# Side-chain swaps in a minibinder against an SGNH/GDSL hydrolase

The starting design was a 94-residue minibinder of helices and strands, set against an SGNH/GDSL hydrolase family protein from Chryseotalea sanaruensis.

Target: MQIACAKEAAVPEQKESSSRVSESGHFGNDSTYAEPIVRILFVGNSLTYTNNLPAMVQAIGVNNDIKIETEMLAYPNYALEDHWRDEKFQKLMNEKYFNYVIIQQGPSSQQEGRDMLFDYGDRFKIVCDEKGARLVFFMVWPSRANYQTFAGVIQNYRDASVQTESMLCPVGEAWKSYIDSTQDFSYYGADGFHPSINGSQIAAQMIYNTIFSN

Starting binder: MSDDDYTVEVKLEIKPTGDGPIPKVGHITMSNNAPPEVAQKAHALWMEMATERLAELFVAGEITLEDLRREYEDDDPELVERAEARIEELEAEQ

Structure prediction before any mutation:
């Protein structure tokens, strides 16, 4: 389902149940109650803040009558180690509650990036576990010029999510599958690395589906 | 604030990172209601500012091309390309 949803240009139909406890009466689970606010922290770099991806996820929530509040720690050229060392993530997690924490860094196709996803991903996971948040790895993509490294990006993000027992949103894998089958590179923006608006919209939909359709 | 109001801040900041004197250059922050094209413009402004600053640091002898590539090549290959081109321009002006 997640792969099929990512391959389509149209918004996929997904069902989720967010209401499951102590409703009085016998009207089934299709409730018009206001849902609790789902709070999502994004931690990343330009692949997160380009096109204001968190706002796109929030907008999908609006269209589905789910209240999502987002916050972003995303800075140019930050890897997970940079976020850890500047301590803004730890401070923010002590100050606010988040249901989900979405992390990404650069493409990480090589051993150095793999090691960082593992080591610092584990540090993020420990904090998330202590604070009752779910950690999600946002698998990104290499530049078009480095397209041949895609398999490494996919492997390293997937392996990191498995090793840390975390959720995975495999956006890069969905991009690659689509591009290989259609030869349509339009998820890449003009610079061949940062996402076009459509590229970000697909990522937002997949992040939403990972959280709400799982 | 109204539905049309938003804020964006682009800051140029020089911070040491890792085991070397490679600066991290800047932050972008924006409110949740910033339109996508505003985020694109903020990144472009950051790119322009960071390009100039990294080139200046190189000409001043504070970083090397190897430092620049090690820090930015994976995550911002366009920045490396732009900074190298700007370095050539600055050196030609001497």
């Amino acid at each position: 389902m997640q792969i099929a949803c990512a391959k389509e240009a149209a918004v996929p139909e997904q069902k989720e149940s967010s209401s499951r406890v102590s409703e009085s009466g016998h009207f089934g689970n299709d409730s018009t109650y206001a849902e609790p606010i789902v709070r999502i922290l994004f931690v990343g770099n330009s692949l997160t803040y380009t096109n204001n991806l968190p706002a796109m996820v929030q907008a999908i929530g609006v269209n589905n009558d789910i209240k999502i509040e987002t916050e972003m720690l995303a800075y140019p050229n930050y890897a997970l180690e940079d976020h850890w060392r500047d301590e803004k993530f730890q401070k923010l997690m002590n100050e606010k509650y988040f249901n989900y924490v979405i992390i990404q860094q650069g493409p990480s196709s090589q051993q150095e990036g793999r090691d960082m996803l593992f080591d610092y991903g584990d540090r993020f996971k420990i904090v998330c576990d202590e604070k009752g948040a779910r950690l999600v790895f946002f698998m990104v993509w290499p530049s078009r010029a480095n397209y041949q490294t895609f398999a490494g990006v996919i492997q390293n993000y997937r392996d990191a999510s498995v090793q840390t027992e975390s959720m995975l949103c495999p956006v890069g894998e969905a991009w690659k599958s689509y591009i290989d089958s259609t030869q349509d590179f339009s998820y890449y923006g003009a610079d061949g690395f940062h996402p076009s608006i459509n590229g970000s919209q697909i990522a937002a939909q997949m992040i939403y589906n990972t959280i709400f359709s799982n | 604030m109204s539905d049309d109001d938003y804020t964006v801040e682009v800051k140029l900041e020089i911070k040491p990172t890792g085991d070397g004197p490679i600066p991290k250059v800047g932050h972008i922050t924006m409110s949740n209601n910033a339109p996508p094209e505003v985020a694109q413009k903020a990144h472009a402004l950051w790119m322009e500012m960071a390009t100039e600053r990294l080139a200046e640091l190189f000409v001043a002898g504070e970083i090397t091309l190897e430092d620049l590539r090690r820090e930015y090549e994976d995550d911002d290959p366009e920045l490396v390309e732009r900074a190298e081109a700007r370095i050539e321009e600055l050196e030609a002006e001497q």

All structures and binding outcomes here came from computation, and none from measurement.

The binder's second strand lay along target Tyr49, Asn52, Tyr75 and Pro76, while its first helix covered target Asn51 and reached His194. Binder Lys24 formed a salt bridge with target Asp82, and the later helices touched target Asn77 and Phe193. Each variant carried swaps in the template, the best binder up to that point.

## 1. Lys15 to Ile, Lys24 to Gln, His27 to Gly

With these swaps, the binder was predicted to bind worse. Ile15 replaced a hydrogen bond to target Tyr78 with packing. Gln24 still bonded to the backbone of target Asn77 but lost the Asp82 salt bridge, and Gly27 had no ring to lay against target Tyr75. Either loss could have mattered.

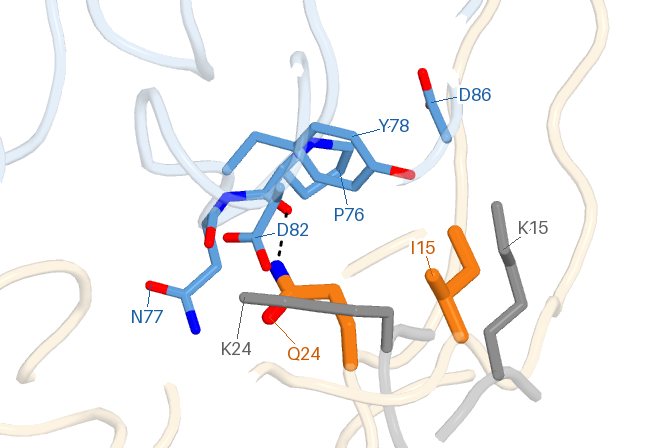
Lys24 to Gln and Lys15 to Ile near target Asn77, Tyr78 and Asp82, with old side chains gray, new ones orange and target residues blue. Each close-up shows one of several predicted models, with close polar atoms joined by dashes; only those that persist from model to model count as bonds in the text.

## 2. Gly26 to Asp, Gln40 to Tyr, Pro77 to Lys

Predicted affinity fell sharply, and no reliable pose emerged. In the template, Gln40 hydrogen-bonded to target Asn51, Pro77 rested on target Phe193, and Gly26 grazed target Pro76. Larger side chains may have fitted these places poorly.

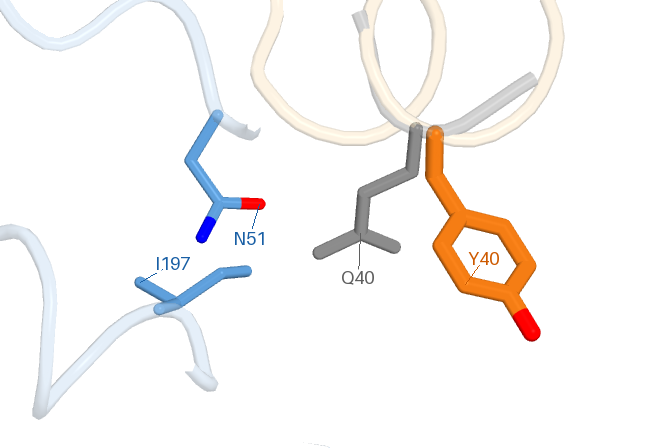
Gln40 to Tyr, laid onto the template's pose, beside target Asn51 and Ile197.

## 3. Lys24 to His, Glu71 to Val

This variant showed poorer predicted binding, with its placement uncertain. Glu71 had only brushed target Asn77. Histidine, shorter than lysine and mostly neutral, was probably a poor substitute in the salt bridge to target Asp82.

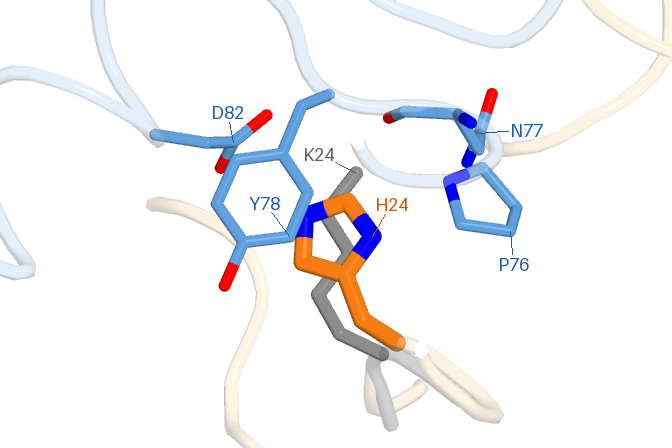
Lys24 to His near target Asn77, Tyr78 and Asp82.

## 4. Thr17 to Ser, Asn32 to Phe

The complex was likely much looser than the template's, and could not be modelled with confidence. Thr17 had scarcely reached target Asp82, whereas Asn32 had hydrogen-bonded to the backbone of target Thr70, which a phenyl ring cannot do.

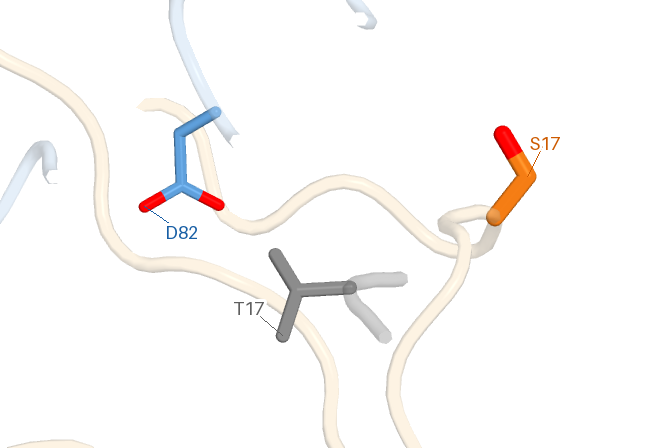
Thr17 to Ser, laid onto the template's pose, beside target Asp82.

## 5. Lys24 to His, Ser31 to Gln

For predicted binding, this pair was detrimental. Gln31 gained a backbone hydrogen bond to target Asn52. His24 hydrogen-bonded to target Asp82, but without the salt bridge or lysine's contacts with target Asn77 and Tyr78, again suggesting a need for length and charge.

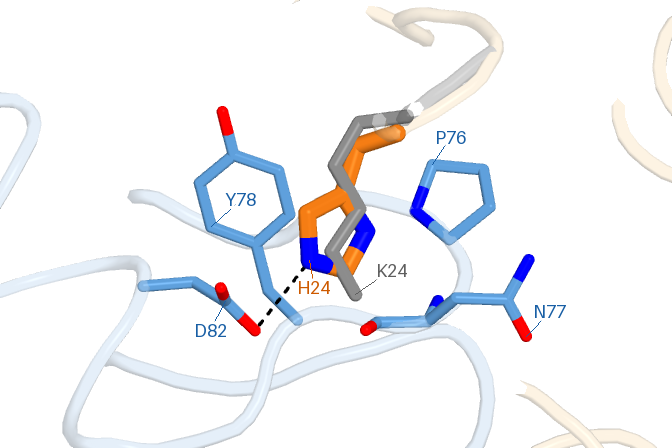
Lys24 to His beside target Pro76, Asn77, Tyr78 and Asp82.

## 6. Met30 to Ile, Asp75 to Tyr

Here the binder ended up binding better in the prediction. Asp75 had skimmed the target, whereas the new tyrosine packed against target Asn77, Tyr78, Ala79, Gln105 and Gly106 and hydrogen-bonded to the Gly106 backbone. Position 30 shifted from target Asn52 to Tyr49, and the first helix lost some packing. Filling that recess seemed the likelier source of the gain, though neither swap was tested alone. Both entered the template.

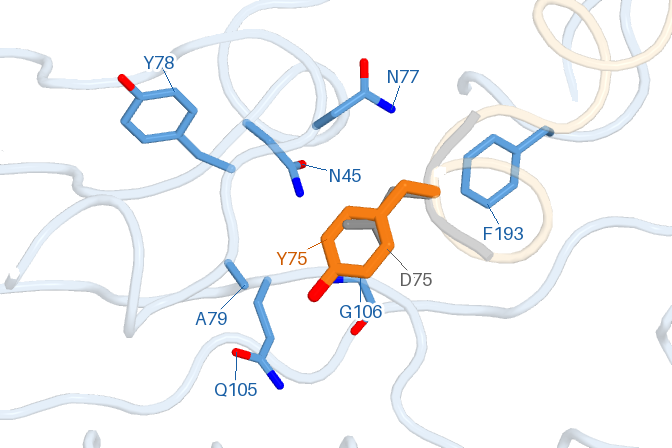
Asp75 to Tyr among target Asn77, Tyr78, Ala79, Gln105 and Gly106.

## 7. Ile30 to Phe, Tyr75 to Phe, Pro77 to Gln

Affinity was expected to decrease, even though Phe30 touched more of the target, adding Asn52 and Met72. Phe75, lacking the hydroxyl, lost the bond to target Gly106 and shifted toward target Asn45 and Phe193. Gln77 gave up proline's packing on that same Phe193. The two losses plausibly outweighed the extra contact.

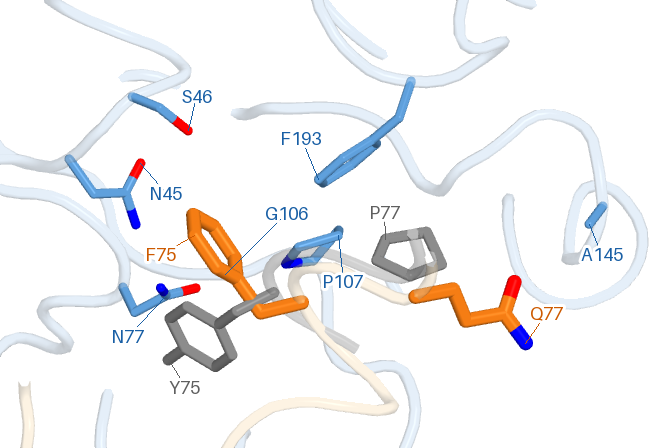
Tyr75 to Phe and Pro77 to Gln near target Asn45, Asn77, Gly106 and Phe193.

## 8. Asn33 to Ala, His43 to Asn, Asp76 to Phe

The variant showed far poorer predicted binding and no dependable pose. His43 had hydrogen-bonded to target Tyr49 and packed against it and His194, a role the smaller asparagine might not fill. Asn33 and Asp76 had made only slight contact, but Phe76 may have crowded the polar surroundings of target His194.

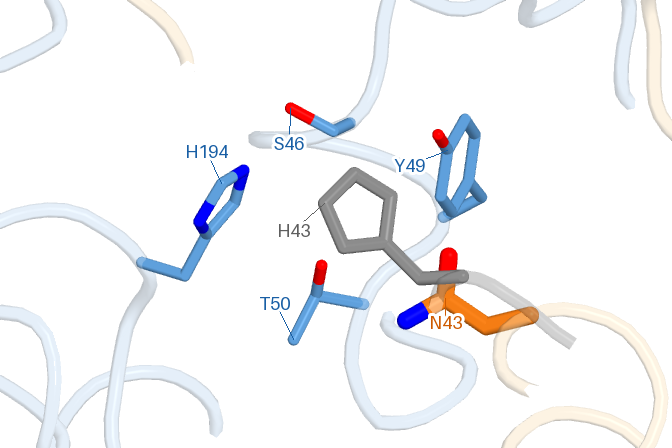
Asn replacing His43 near target Ser46, Tyr49, Thr50 and His194.

## 9. Lys24 to Ala, Tyr72 to Leu, Leu79 to Glu

The modelled complex was likely far looser, and its geometry was unresolved. All three original residues had met target Asn77, Leu79 only lightly. Alanine could not keep the salt bridge to target Asp82, and leucine removed the ring that had packed on Asn77.

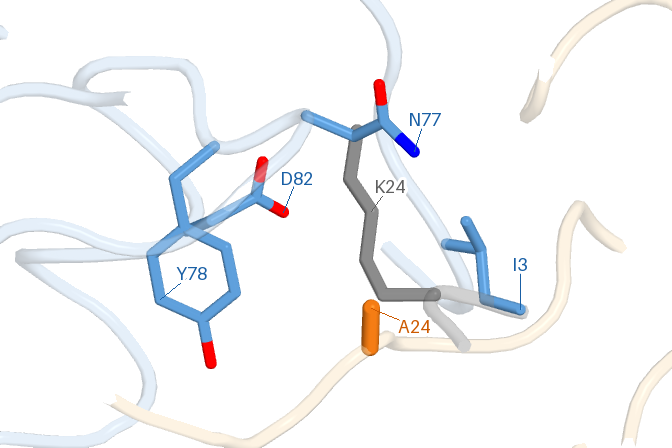
Lys24 to Ala near target Asn77, Tyr78 and Asp82.

## 10. Gln40 to Phe, Pro77 to Gln, Glu78 to Asp

These swaps were strongly detrimental to predicted binding, leaving no trustworthy pose. Phe40 could not keep glutamine's hydrogen bond to target Asn51, and the proline against target Phe193 was gone. Asp78 retained the negative charge that had sat unfavorably near target Asp191.

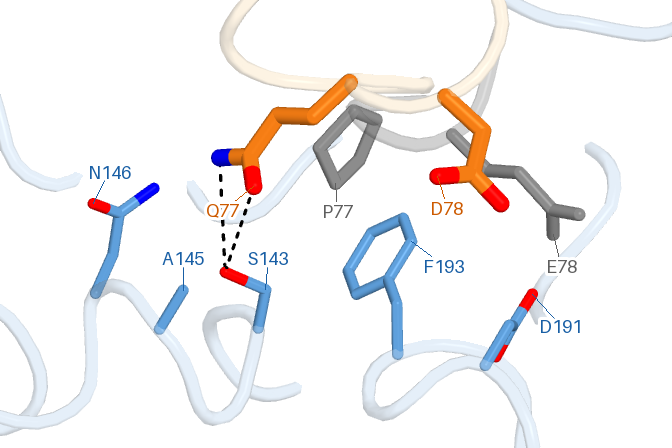
Pro77 to Gln and Glu78 to Asp near target Asp191 and Phe193.

## 11. His27 to Tyr, Glu71 to Gln, Asp76 to Glu

With this trio, the binder was predicted to bind better. Glu76, a methylene longer than aspartate, reached target Ser46 and His194 and hydrogen-bonded to them, perhaps explaining the gain. Tyr27 kept a ring against target Tyr75, and Gln71 just brushed target Asn77. Some packing was lost elsewhere, but all three swaps were carried forward.

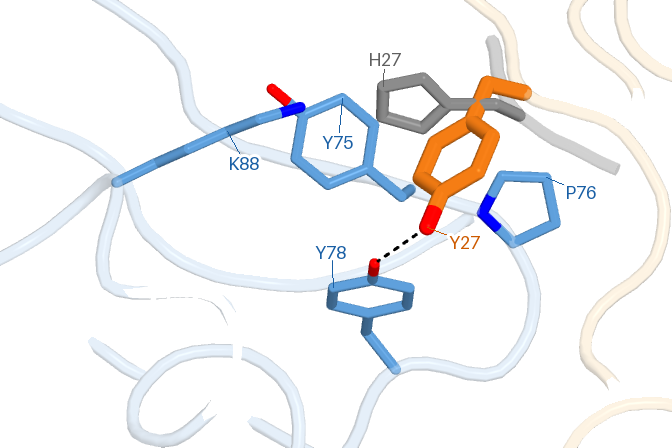
His27 to Tyr beside target Tyr75, Pro76, Tyr78 and Lys88.

## 12. Asn32 to Asp, Leu45 to His

Computed affinity decreased. Asn32 had bonded to target Asn52 through its backbone and to the backbone of target Thr70; Asp32 held neither bond. Aspartate lacks the amide's hydrogen donor, a likely cause, since position 45 made no lasting target contact before or after.

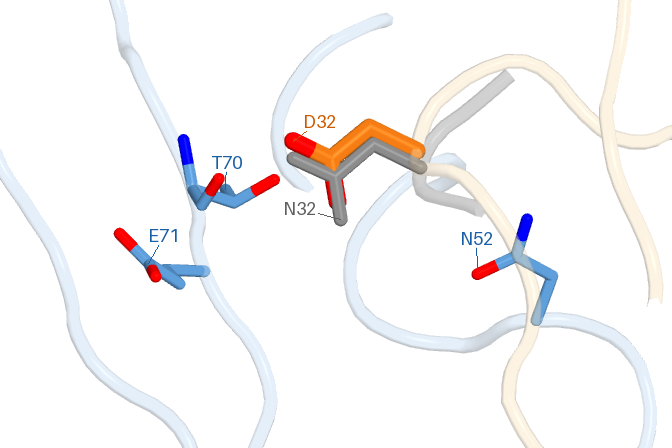
Asn32 to Asp near target Asn52, Thr70 and Glu71.

## 13. Lys15 to Ile, Ala34 to Thr

This variant showed better predicted binding and became the template. Lys15 had by now been sitting near target Lys88, and isoleucine removed that like-charge pairing while only grazing target Tyr78. Thr34 kept the backbone bond to target Asn52, and Ile30 moved from target Tyr49 to Asn52 and Met72. Relieved repulsion may have helped; Ile15's earlier setback had come alongside swaps at 24 and 27.

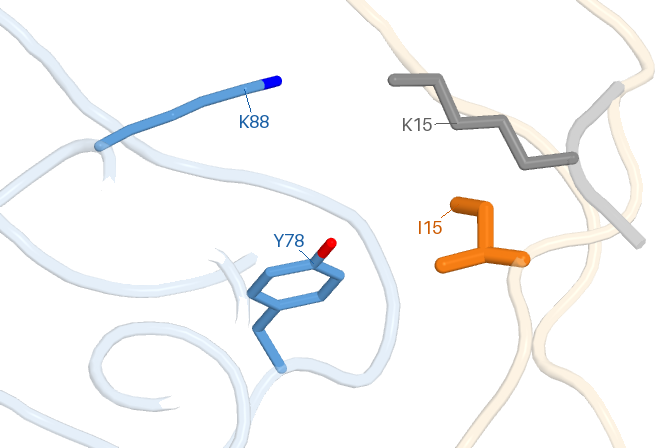
Lys15 to Ile near target Tyr78 and Lys88.

## 14. Pro36 to Ser, Pro77 to Arg

The complex was likely much looser than the template's, with no convincing arrangement found. Pro36 had packed against target Asn51 and Met56, and Pro77 against target Phe193. Flexible polar replacements probably sacrificed both that packing and proline's backbone rigidity.

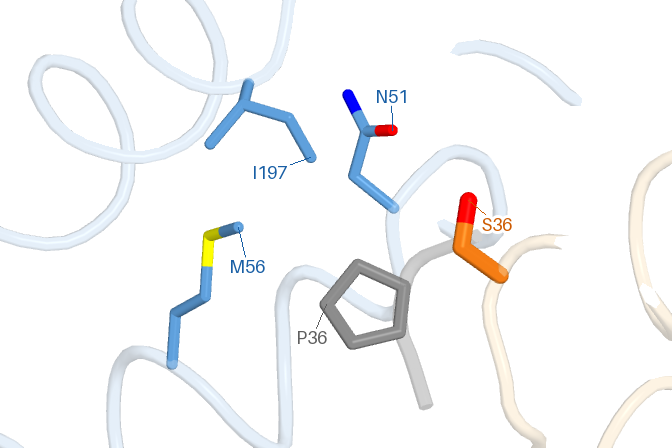
Pro36 to Ser, laid onto the template's pose, near target Asn51, Met56 and Ile197.

## 15. Thr29 to Glu, Asn33 to Asp

The pair was detrimental to predicted binding, although Glu29 formed a salt bridge with target Lys88 where threonine had only skirted target Tyr75. Asp33 lost its light touch on target Asn52, and binder Ile30 and Ser31 also let go of that residue. Other contacts appeared, so the cause was unclear, but loosening around Asn52 may have cost more than the bridge gave.

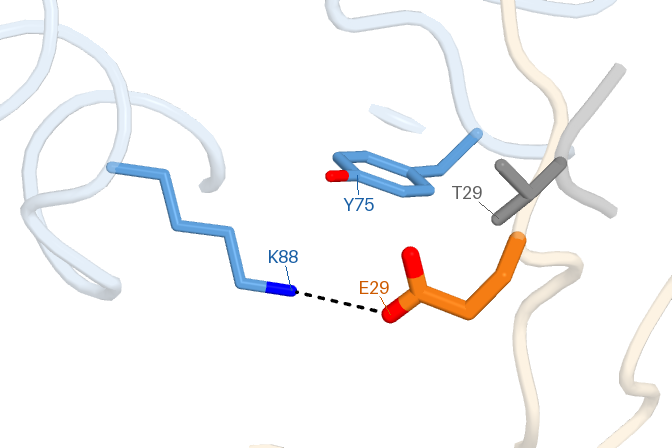
Thr29 to Glu near target Tyr75 and Lys88.

## 16. Lys24 to Gln, Trp46 to Met, Tyr75 to Ile

The binder was predicted to bind far worse, and no pose could be trusted. The swaps removed the charge facing target Asp82, the indole on target Pro76, and the ring and hydroxyl at target Gly106. Their individual costs could not be separated.

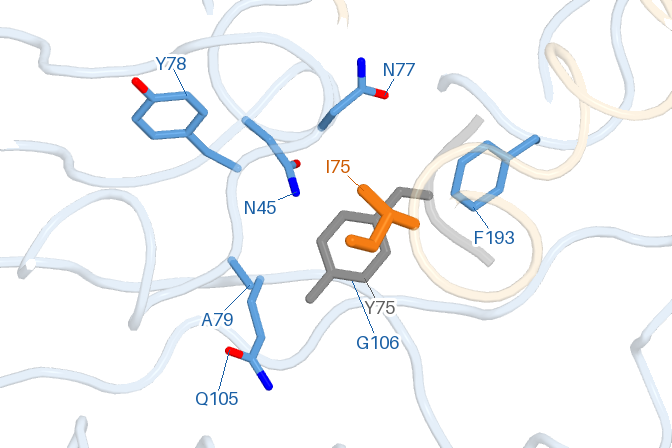
Tyr75 to Ile among target Asn77, Tyr78, Ala79, Gln105 and Gly106.

## What the target wants

The best design was variant 13, with a confidently modelled interface and far better predicted binding than the start. It carried Ile15, Tyr27, Ile30, Thr34, Gln71, Tyr75 and Glu76.

Its sequence: MSDDDYTVEVKLEIIPTGDGPIPKVGYITISNNTPPEVAQKAHALWMEMATERLAELFVAGEITLEDLRRQYEDYEPELVERAEARIEELEAEQ

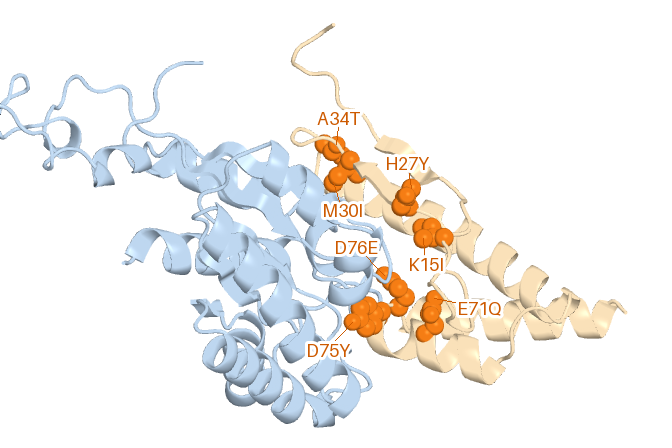
The whole final complex, with the target pale blue, the binder pale orange and side chains that differ from the start as orange spheres.

Because swaps always came in groups, the preferences at single positions are inferences. The predictions favor a tyrosine at binder position 75, filling the recess by target Asn77 and bonding to Gly106, and a glutamate at 76 that reaches target Ser46 and His194. They also favor lysine at 24 for target Asp82, a ring at 27 against target Tyr75, and an uncharged residue at 15 near target Lys88.

Around target Asn51, Asn52 and Thr70, they favor the amides of binder Asn32 and Gln40 and the backbone bonds of the loop from 31 to 34. Binder Ile28, Ile30, His43, Trp46, Tyr72 and the prolines at 36 and 77 supplied much of the remaining packing.

The predictions argue against replacing those amides with aromatic rings, making the loop by target Asn52 acidic, exchanging the prolines for flexible polar residues, or giving up established contacts for a new salt bridge.